An antibody Fv against the toxin CcdB

The binder covered a surface of the Azospirillaceae toxin CcdB made of a largely nonpolar patch of strands and neighbouring loops bearing proline and histidine, with exposed aspartates alongside. None of these binders was made or assayed, and their structures and binding effects are all predictions.

Target sequence: MRHLDVCINPDAAGSPDHPVPYLLVVQGDHVEVATSRVVIPLARLHPGSPVARELTPVVEVAGERLVVMSPLIAGIPVRDIGPAVASLTERHSEIRRAIDVLTGDF

Starting Fv: VH: EVQLVQSGAEVKKPGESLKISCKGSGYIFMFSDTGWVRQMPGKGLEWMGIIDAGNSDTRYSPSFQGQVTISADKSITTAYLQWSSLKASDTAMYYCARILPFAPLLIDHWGQGTLVTVSS VL: DIVMTQTPLSSPVTLGQPASISCRSSQSLVDELGFNYLYWLQQRPGQPPRLLIYEASNRLSGVPDRFSGSGAGTDFTLKISRVEAEDVGVYYCMQALQFPWTFGGGTKVEIK

In silico complex, binder last:
């Protein structure tokens, strides 16, 4: 799995009601950690979802609009991350901006 | 496969301490909440409290505040319900439940239950 | 706390006939965005609770389509269009608008 890969959340597999179908890998490819990856959950867009334009941008994966849940950024074991099915490399600047907003330094 | 496996039945005396467990597997524990529900013999369901596994933030129903402690250990994906001094009125079935605290909020998996019997 | 009142307490039903369970809340369960924080659970004898319906009317995947939820605000209904033997158990409504989340008193569905 690579930086900005959109990976299946195995917890959501076979469960169409699950609110988090994907995990976004935000760990840089140069970071040498073999057992874990830093991810952000991609949550289904609900009409009432709180969306802060820069902190929690909306992206599209496989025709579905999803919220980048940046405040839930976490390192998780590689075994808990499903196969990559898409990439958000075209949205790199938005994702980087969201992480910068989260950390308050940029 | 998502599973919540609770510790076995307990028979205790009033005044004794107890800690029961709920081990989650097959999901990312820190992206969920775990809740505890009491069912007294022949009675309905009542929420006791909820813990956010990611930050250990805990919320208690008012009738259980100060009566129990809810905690979690992320390294073994386990939530706990604990009494420092059991009462006979604590005799009940206790369930844990997985809560996905998103929109929609889902409570989609439950443990098998732990029967606690407190008698002298 | 939000009080949830279920009726009836017991619903004996002939196999293949419908059942209807009513739930009333002491205050509106609709948030600012129009969503009803009402849930329906089933507890079969000797089993843990099981989610059937979320947000008043959304059937959880894997729940048979004979179960349907309706209502808004303070008045909600669970319907079972054709009761089967496996539907025996206690049904609870639950609100998740305001913590502590609260259940109705339960409705026992049984075959007569």
């Amino acid at each position: 799995m690579r930086h900005l890969d959109v990976c299946i959340n195995p917890d959501a597999a076979g469960s169409p009601d699950h609110p988090v179908p994907y995990l976004l890998v935000v760990q840089g490819d140069h970071v040498e950690v073999a057992t874990s990856r830093v991810v952000i959950p991609l949550a289904r867009l609900h009409p009432g979802s709180p969306v802060a334009r820069e902190l929690t941008p909306v992206v599209e994966v496989a025709g579905e609009r999803l919220v980048v849940m940046s405040p839930l950024i976490a390192g998780i074991p590689v075994r808990d991350i499903g196969p990559a099915v898409a990439s958000l490399t075209e949205r790199h600047s938005e994702i980087r901006r969201a992480i910068d907003v989260l950390t308050g330094d940029f | 496969e998502v599973q919540l496996v609770q510790s076995g039945a307990e028979v205790k005396k009033p005044g004794e301490s107890l800690k029961i467990s709920c081990k989650g597997s097959g999901y990312i524990f820190m992206f969920s909440d775990t809740g505890w529900v009491r069912q007294m013999p022949g009675k309905g369901l009542e929420w006791m409290g909820i813990i956010d596994a990611g930050n250990s933030d805990t919320r208690y129903s008012p009738s259980f505040q100060g009566q129990v402690t809810i905690s979690a250990d992320k390294s073994i994906t386990t939530a706990y319900l604990q009494w420092s001094s059991l009462k006979a009125s604590d005799t009940a079935m206790y369930y844990c439940a997985r809560i996905l605290p998103f929109a929609p909020l889902l409570i989609d998996h439950w443990g098998q239950g732990t029967l606690v019997t407190v008698s002298s | 706390d939000i009080v949830m009142t279920q009726t009836p307490l017991s619903s004996p039903v002939t196999l293949g006939q419908p059942a209807s369970i009513s739930c009333r809340s002491s205050q509106s369960l609709v948030d600012e965005l129009g969503f009803n924080y009402l849930y329906w659970l089933q507890q079969r004898p000797g089993q843990p609770p099981r989610l059937l319906i979320y947000e008043a009317s959304n059937r959880l995947s894997g729940v048979p389509d004979r179960f349907s939820g309706s209502g808004a605000g303070t008045d909600f209904t669970l319907k079972i269009s054709r009761v089967e033997a496996e539907d025996v158990g206690v049904y609870y409504c639950m609100q998740a608008l305001q913590f502590p989340w609260t259940f109705g008193g339960g409705t026992k569905v049984e075959i007569k």

Binder residues carry H: for the heavy chain or L: for the light chain, and target residues have no prefix. Numbering is sequential along each chain. Each mutant was built from and compared with the working design, the best one up to that point.

The first mutant combined H:I28R and L:S61E. H:I28, in CDR-H1, had rested against L23 and I76, while L:S61, in CDR-L2, had touched P16 and made a backbone hydrogen bond to D17. The pair came out behind in the prediction and could not be placed reliably. Arginine may have disliked the nonpolar patch, or glutamate the nearby aspartate.

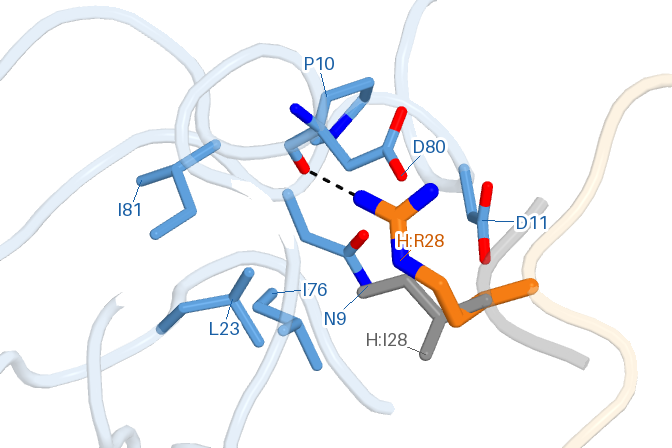
H:I28R near L23, I76 and D80, with the old side chain gray, the new one orange and target residues blue. These views use one predicted model apiece and draw its polar contacts as dashes; the text goes by what most predictions agree on, which may be fewer bonds.

L:E55G removed a CDR-L2 side chain that hydrogen-bonded to H46. The modelled interaction got weaker. No dependable structure emerged, but glycine has no carboxylate to offer the histidine, a likely cost.

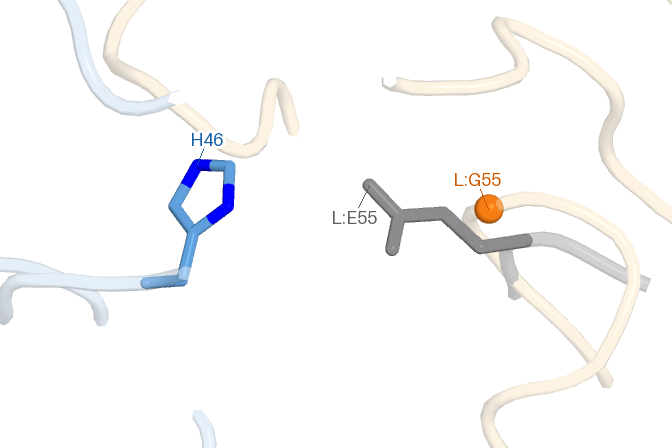
L:E55G beside H46.

L:S61K put lysine in place of the serine next to P16 and D17. It scored below the working design, and its placement was uncertain. A positive charge near an aspartate might seem attractive, and the contacts did not explain the loss.

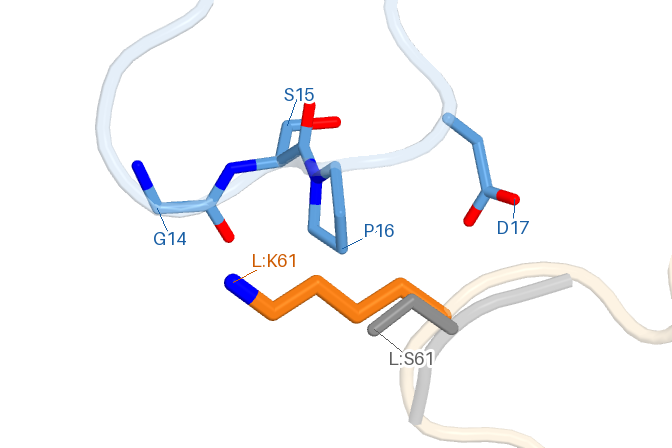
L:S61K laid onto the earlier design's pose, near P16 and D17.

H:A103V enlarged a CDR-H3 alanine that touched H46. The edit was predicted to be damaging. The binding geometry was unresolved, though valine's branching close to the backbone may have suited this loop poorly.

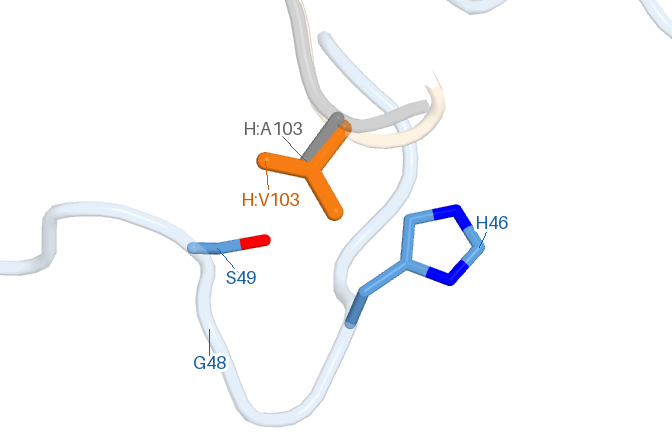
H:A103V with H46, G48 and S49.

H:A103R changed the same alanine, together with L:L33F at a CDR-L1 leucine that lay against G48. This mutant came out far ahead in the prediction and became the working design. Arginine kept the contact with H46, and phenylalanine reached P47 as well as G48. A flat ring can cover a proline-glycine segment well, and arginine can lie along a histidine, but neither edit could be credited alone.

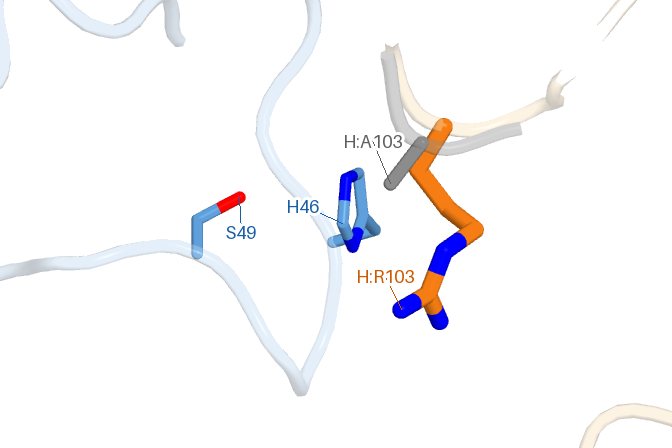
H:A103R beside H46 and S49.

The next mutant paired H:Y27F, at a CDR-H1 tyrosine resting on D11, with H:P104R, at a CDR-H3 proline that grazed D17 and P19. The modelled interaction got much weaker, with no trustworthy arrangement of the complex. Losing the hydroxyl, replacing the rigid proline with a bulky charge, or both could have been responsible.

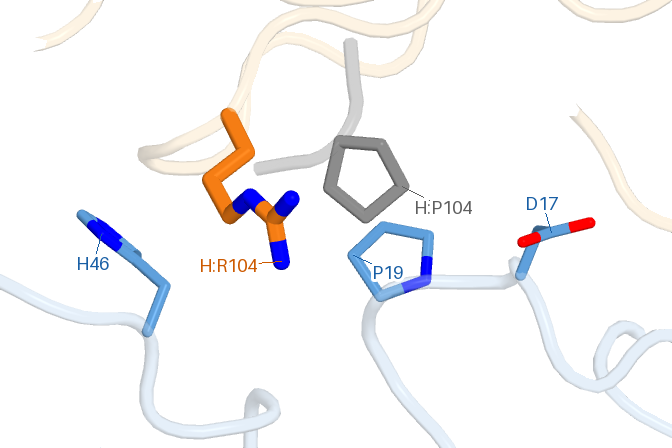
H:P104R near D17, P19 and H46.

H:F102I replaced a CDR-H3 ring nestled among P19, V20, M69 and L72. It scored far below the working design. Its new contacts could not be established, but isoleucine was probably too short to span this nonpolar cluster.

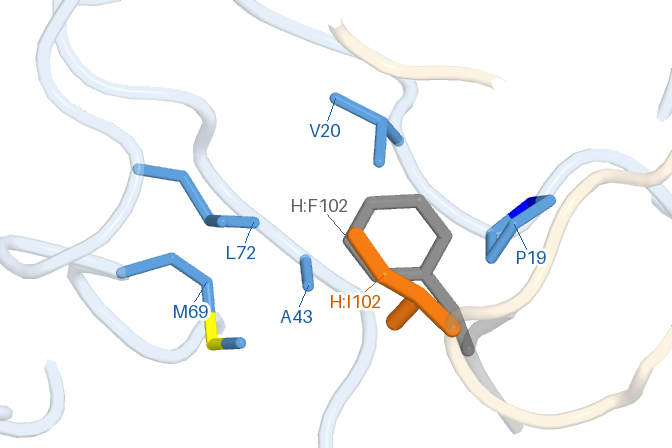
H:F102I among P19, V20, M69 and L72.

H:M30I exchanged a CDR-H1 methionine that contacted A74. The edit was predicted to be advantageous and was carried forward. Isoleucine only brushed A74, G75 and I76, and L:S61 lost a hydrogen bond to D17, so the contacts did not account for the gain. A compact, less flexible side chain may simply have fitted more easily.

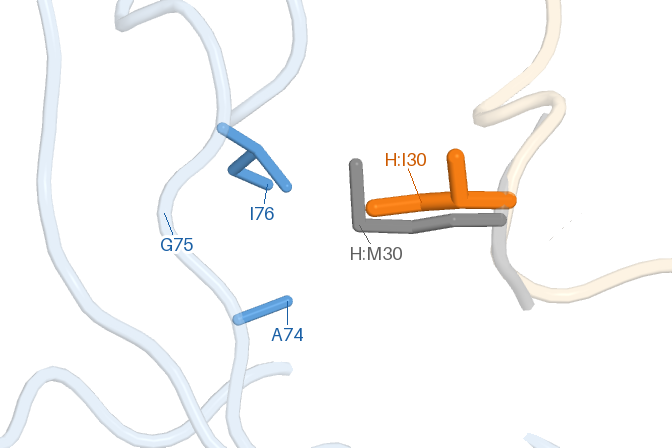
H:M30I alongside A74, G75 and I76.

H:L100Q introduced an amide where a CDR-H3 leucine had leaned on H18 and P19. This was expected to hurt binding badly. The model gave no clear placement, and a polar group was presumably a poor substitute for hydrocarbon against those two rings.

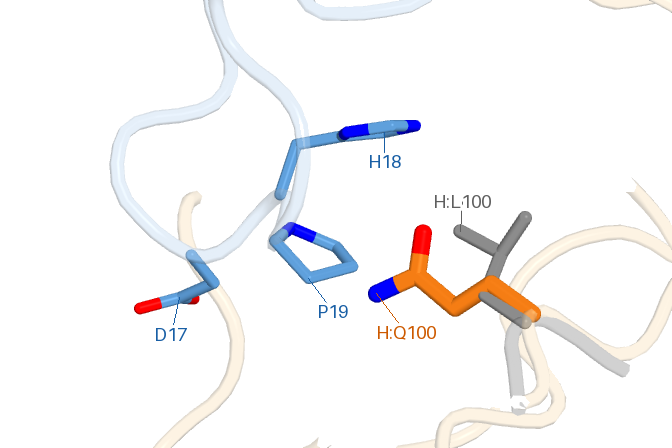
H:L100Q near D17, H18 and P19.

H:P104D altered the CDR-H3 proline, which by now rested against H46. The mutant fell far behind in the prediction and lacked a reliable bound structure. Since both mutants with a charge here fared badly, whatever its sign, proline's restraint on the loop may have been what mattered.

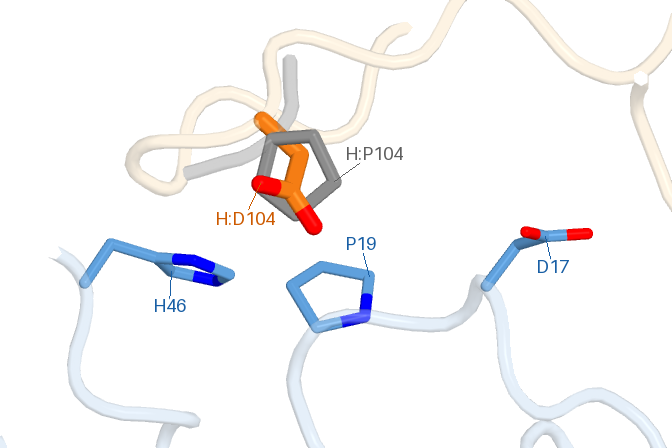
H:P104D with D17, P19 and H46.

H:I28T shortened the isoleucine that now contacted L23, I76 and D80. The modelled interaction weakened. Threonine only skimmed I76 and D80 and no longer reached L23. H:F31 gained a contact with I76, apparently too little to replace the lost nonpolar surface.

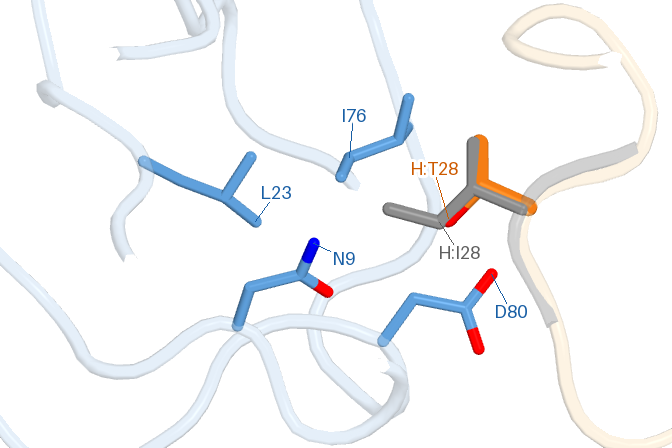
H:I28T near L23, I76 and D80.

H:I28N placed asparagine at the same site, facing L23, I76 and D80. It scored below the working design. The amide hydrogen-bonded to N9 and H:F31 again reached I76, but the three original contacts vanished, suggesting that a polar bond was a poor trade for them.

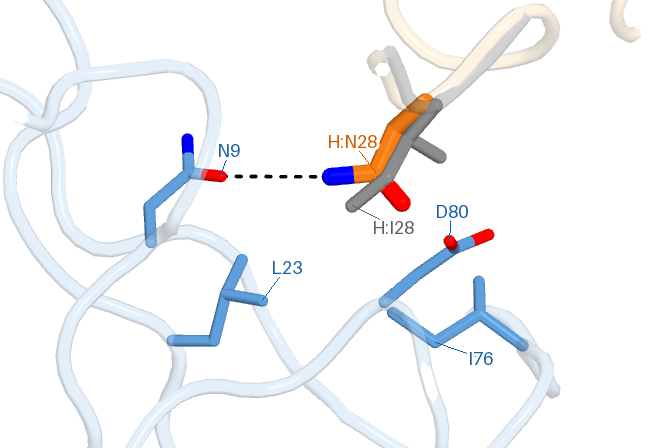
H:I28N with N9, L23, I76 and D80.

H:I28L offered those three target residues an isomer of the isoleucine. It came out behind in the prediction. Leucine kept all three partners, so the contacts gave no explanation; the position of the branch may have affected the fit.

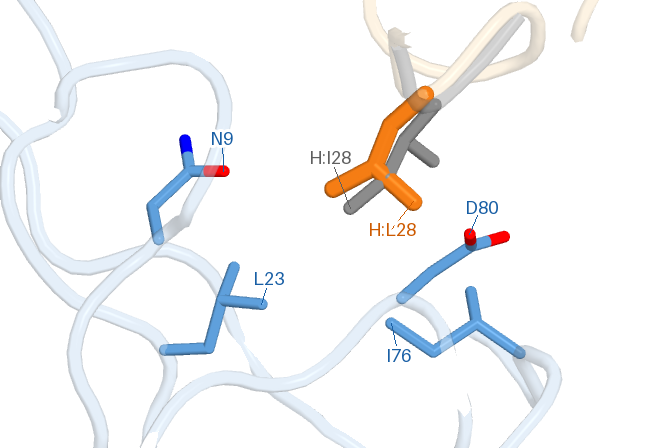
H:I28L beside L23, I76 and D80.

H:I30Y put an aromatic ring where isoleucine lightly met A74, G75 and I76. The edit was predicted to be severely damaging. Tyrosine lay against A74 and L:S61 regained its hydrogen bond to D17, but H:F31 lost contact with V39. The bulky ring had perhaps unseated its neighbour.

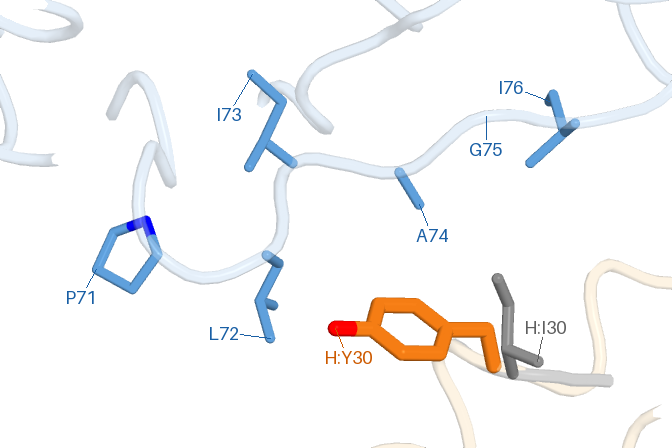
H:I30Y near L72, A74, G75 and I76.

L:F35I replaced a CDR-L1 phenylalanine that sat against P47. The modelled interaction got stronger, and the edit joined the working design. Isoleucine still touched P47, while H:R103 gained a contact with G48 and L:E55 recovered a hydrogen bond to H46 that had lapsed since the start. The smaller side chain may have let both settle closer to this target loop.

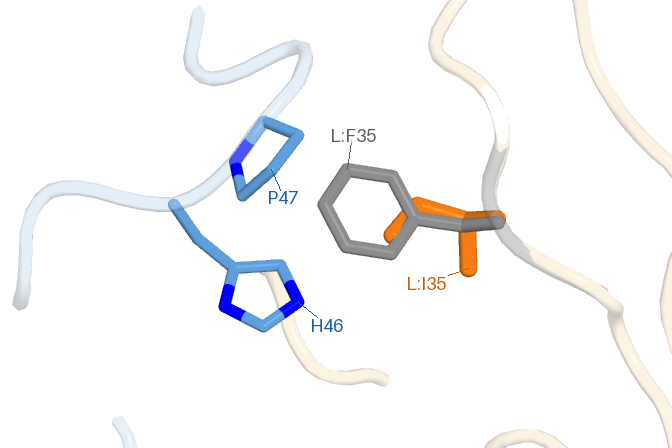
L:F35I beside H46 and P47.

L:S61R lengthened the residue that touched P16 and bonded through its backbone to D17. It was predicted to be tolerated, scoring about level, and the working design kept serine. Arginine preserved both interactions, touched G14 and hydrogen-bonded to the G14 backbone. Those additions may only have offset the cost of a long, charged side chain, which could also have burdened the earlier lysine and glutamate.

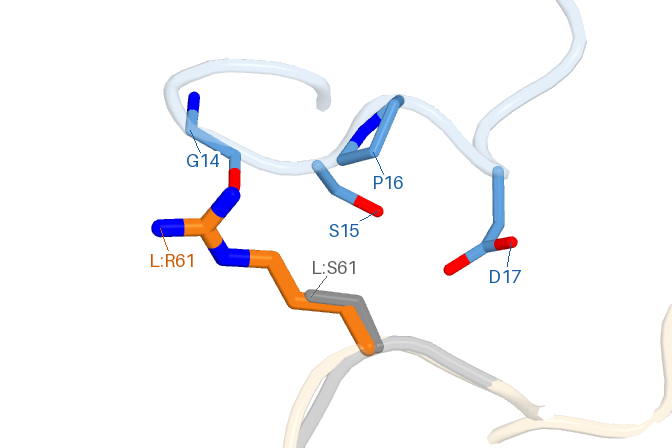
L:S61R with G14, P16 and D17.

H:I28Y brought a ring to the site bordered by L23, I76 and D80. The mutant scored far below the working design. Yet tyrosine retained all three partners and added hydrogen bonds to N9 and the D80 backbone. The contacts did not explain this, although crowding or the cost of burying a hydroxyl might have.

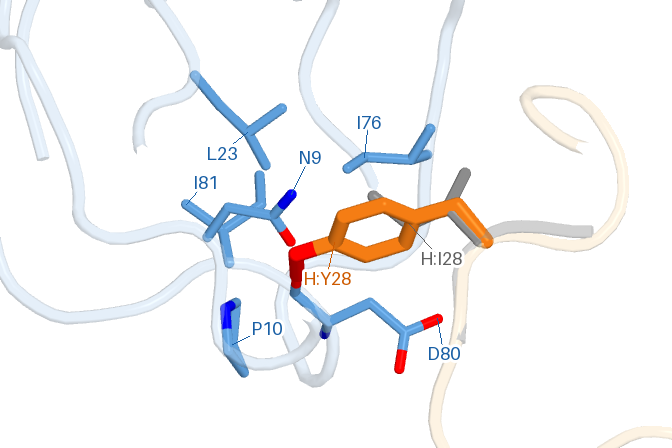
H:I28Y among N9, L23, I76 and D80.

H:I30G removed the side chain that brushed A74, G75 and I76. The edit was expected to hurt binding. Glycine made no lasting contact with the target, so even light nonpolar cover, or a less flexible backbone, had probably been useful.

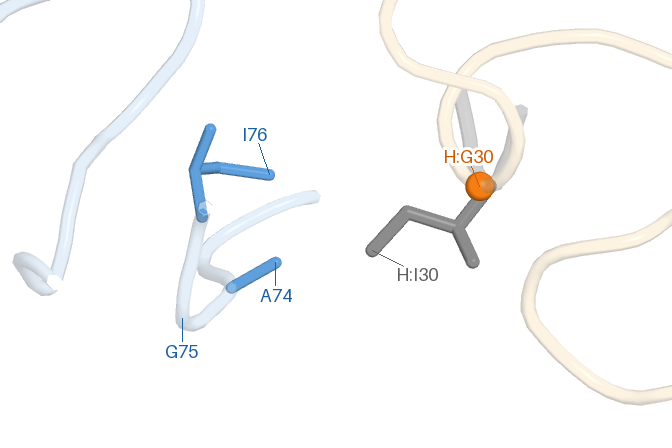
H:I30G alongside A74, G75 and I76.

The best design overall carried H:M30I, H:A103R, L:L33F and L:F35I. It came out far ahead of the start in the prediction, with a confidently modelled interface.

Final Fv: VH: EVQLVQSGAEVKKPGESLKISCKGSGYIFIFSDTGWVRQMPGKGLEWMGIIDAGNSDTRYSPSFQGQVTISADKSITTAYLQWSSLKASDTAMYYCARILPFRPLLIDHWGQGTLVTVSS VL: DIVMTQTPLSSPVTLGQPASISCRSSQSLVDEFGINYLYWLQQRPGQPPRLLIYEASNRLSGVPDRFSGSGAGTDFTLKISRVEAEDVGVYYCMQALQFPWTFGGGTKVEIK

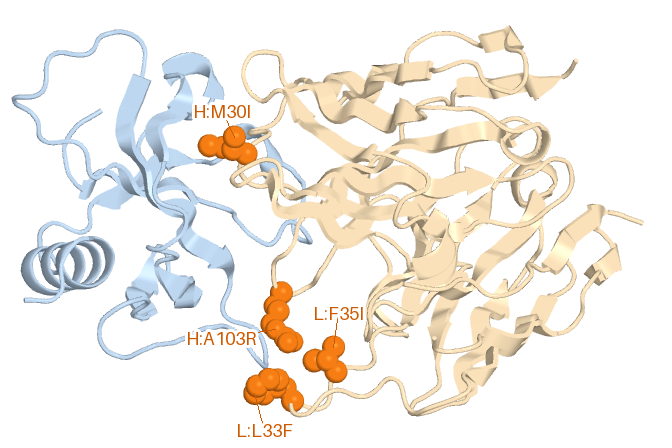
The final complex, with the target pale blue, the binder pale orange and side chains that differ from the start as orange spheres.

On the target's strands, the predictions favored nonpolar side chains of a particular shape: isoleucine at H:28 against L23 and I76, and a compact isoleucine at H:30 beside H:F31, which covered V39, P41, L72 and A74. In CDR-H3 they favored leucine at H:100 and phenylalanine at H:102 around P19, with proline at H:104.

At the loop from H46 to G48, they favored glutamate at L:55, isoleucine at L:35, and the pairing of L:F33 with H:R103, whose side chain finally hydrogen-bonded to the backbone of P47 and G48. D11 was held by H:Y27 and a salt bridge from H:R98, and D17 by H:L106, L:Y54, L:L60 and L:S61. Of those six, only L:S61 was varied alone, and nothing tried bettered it.

The predictions argued against polar or oversized residues on the strand patch, glycine at H:30 or L:55, glutamine at H:100, losing the ring at H:102, valine at H:103 and a charge at H:104. Added hydrogen bonds did not by themselves improve predicted binding, which seemed to depend more on how well each side chain fitted.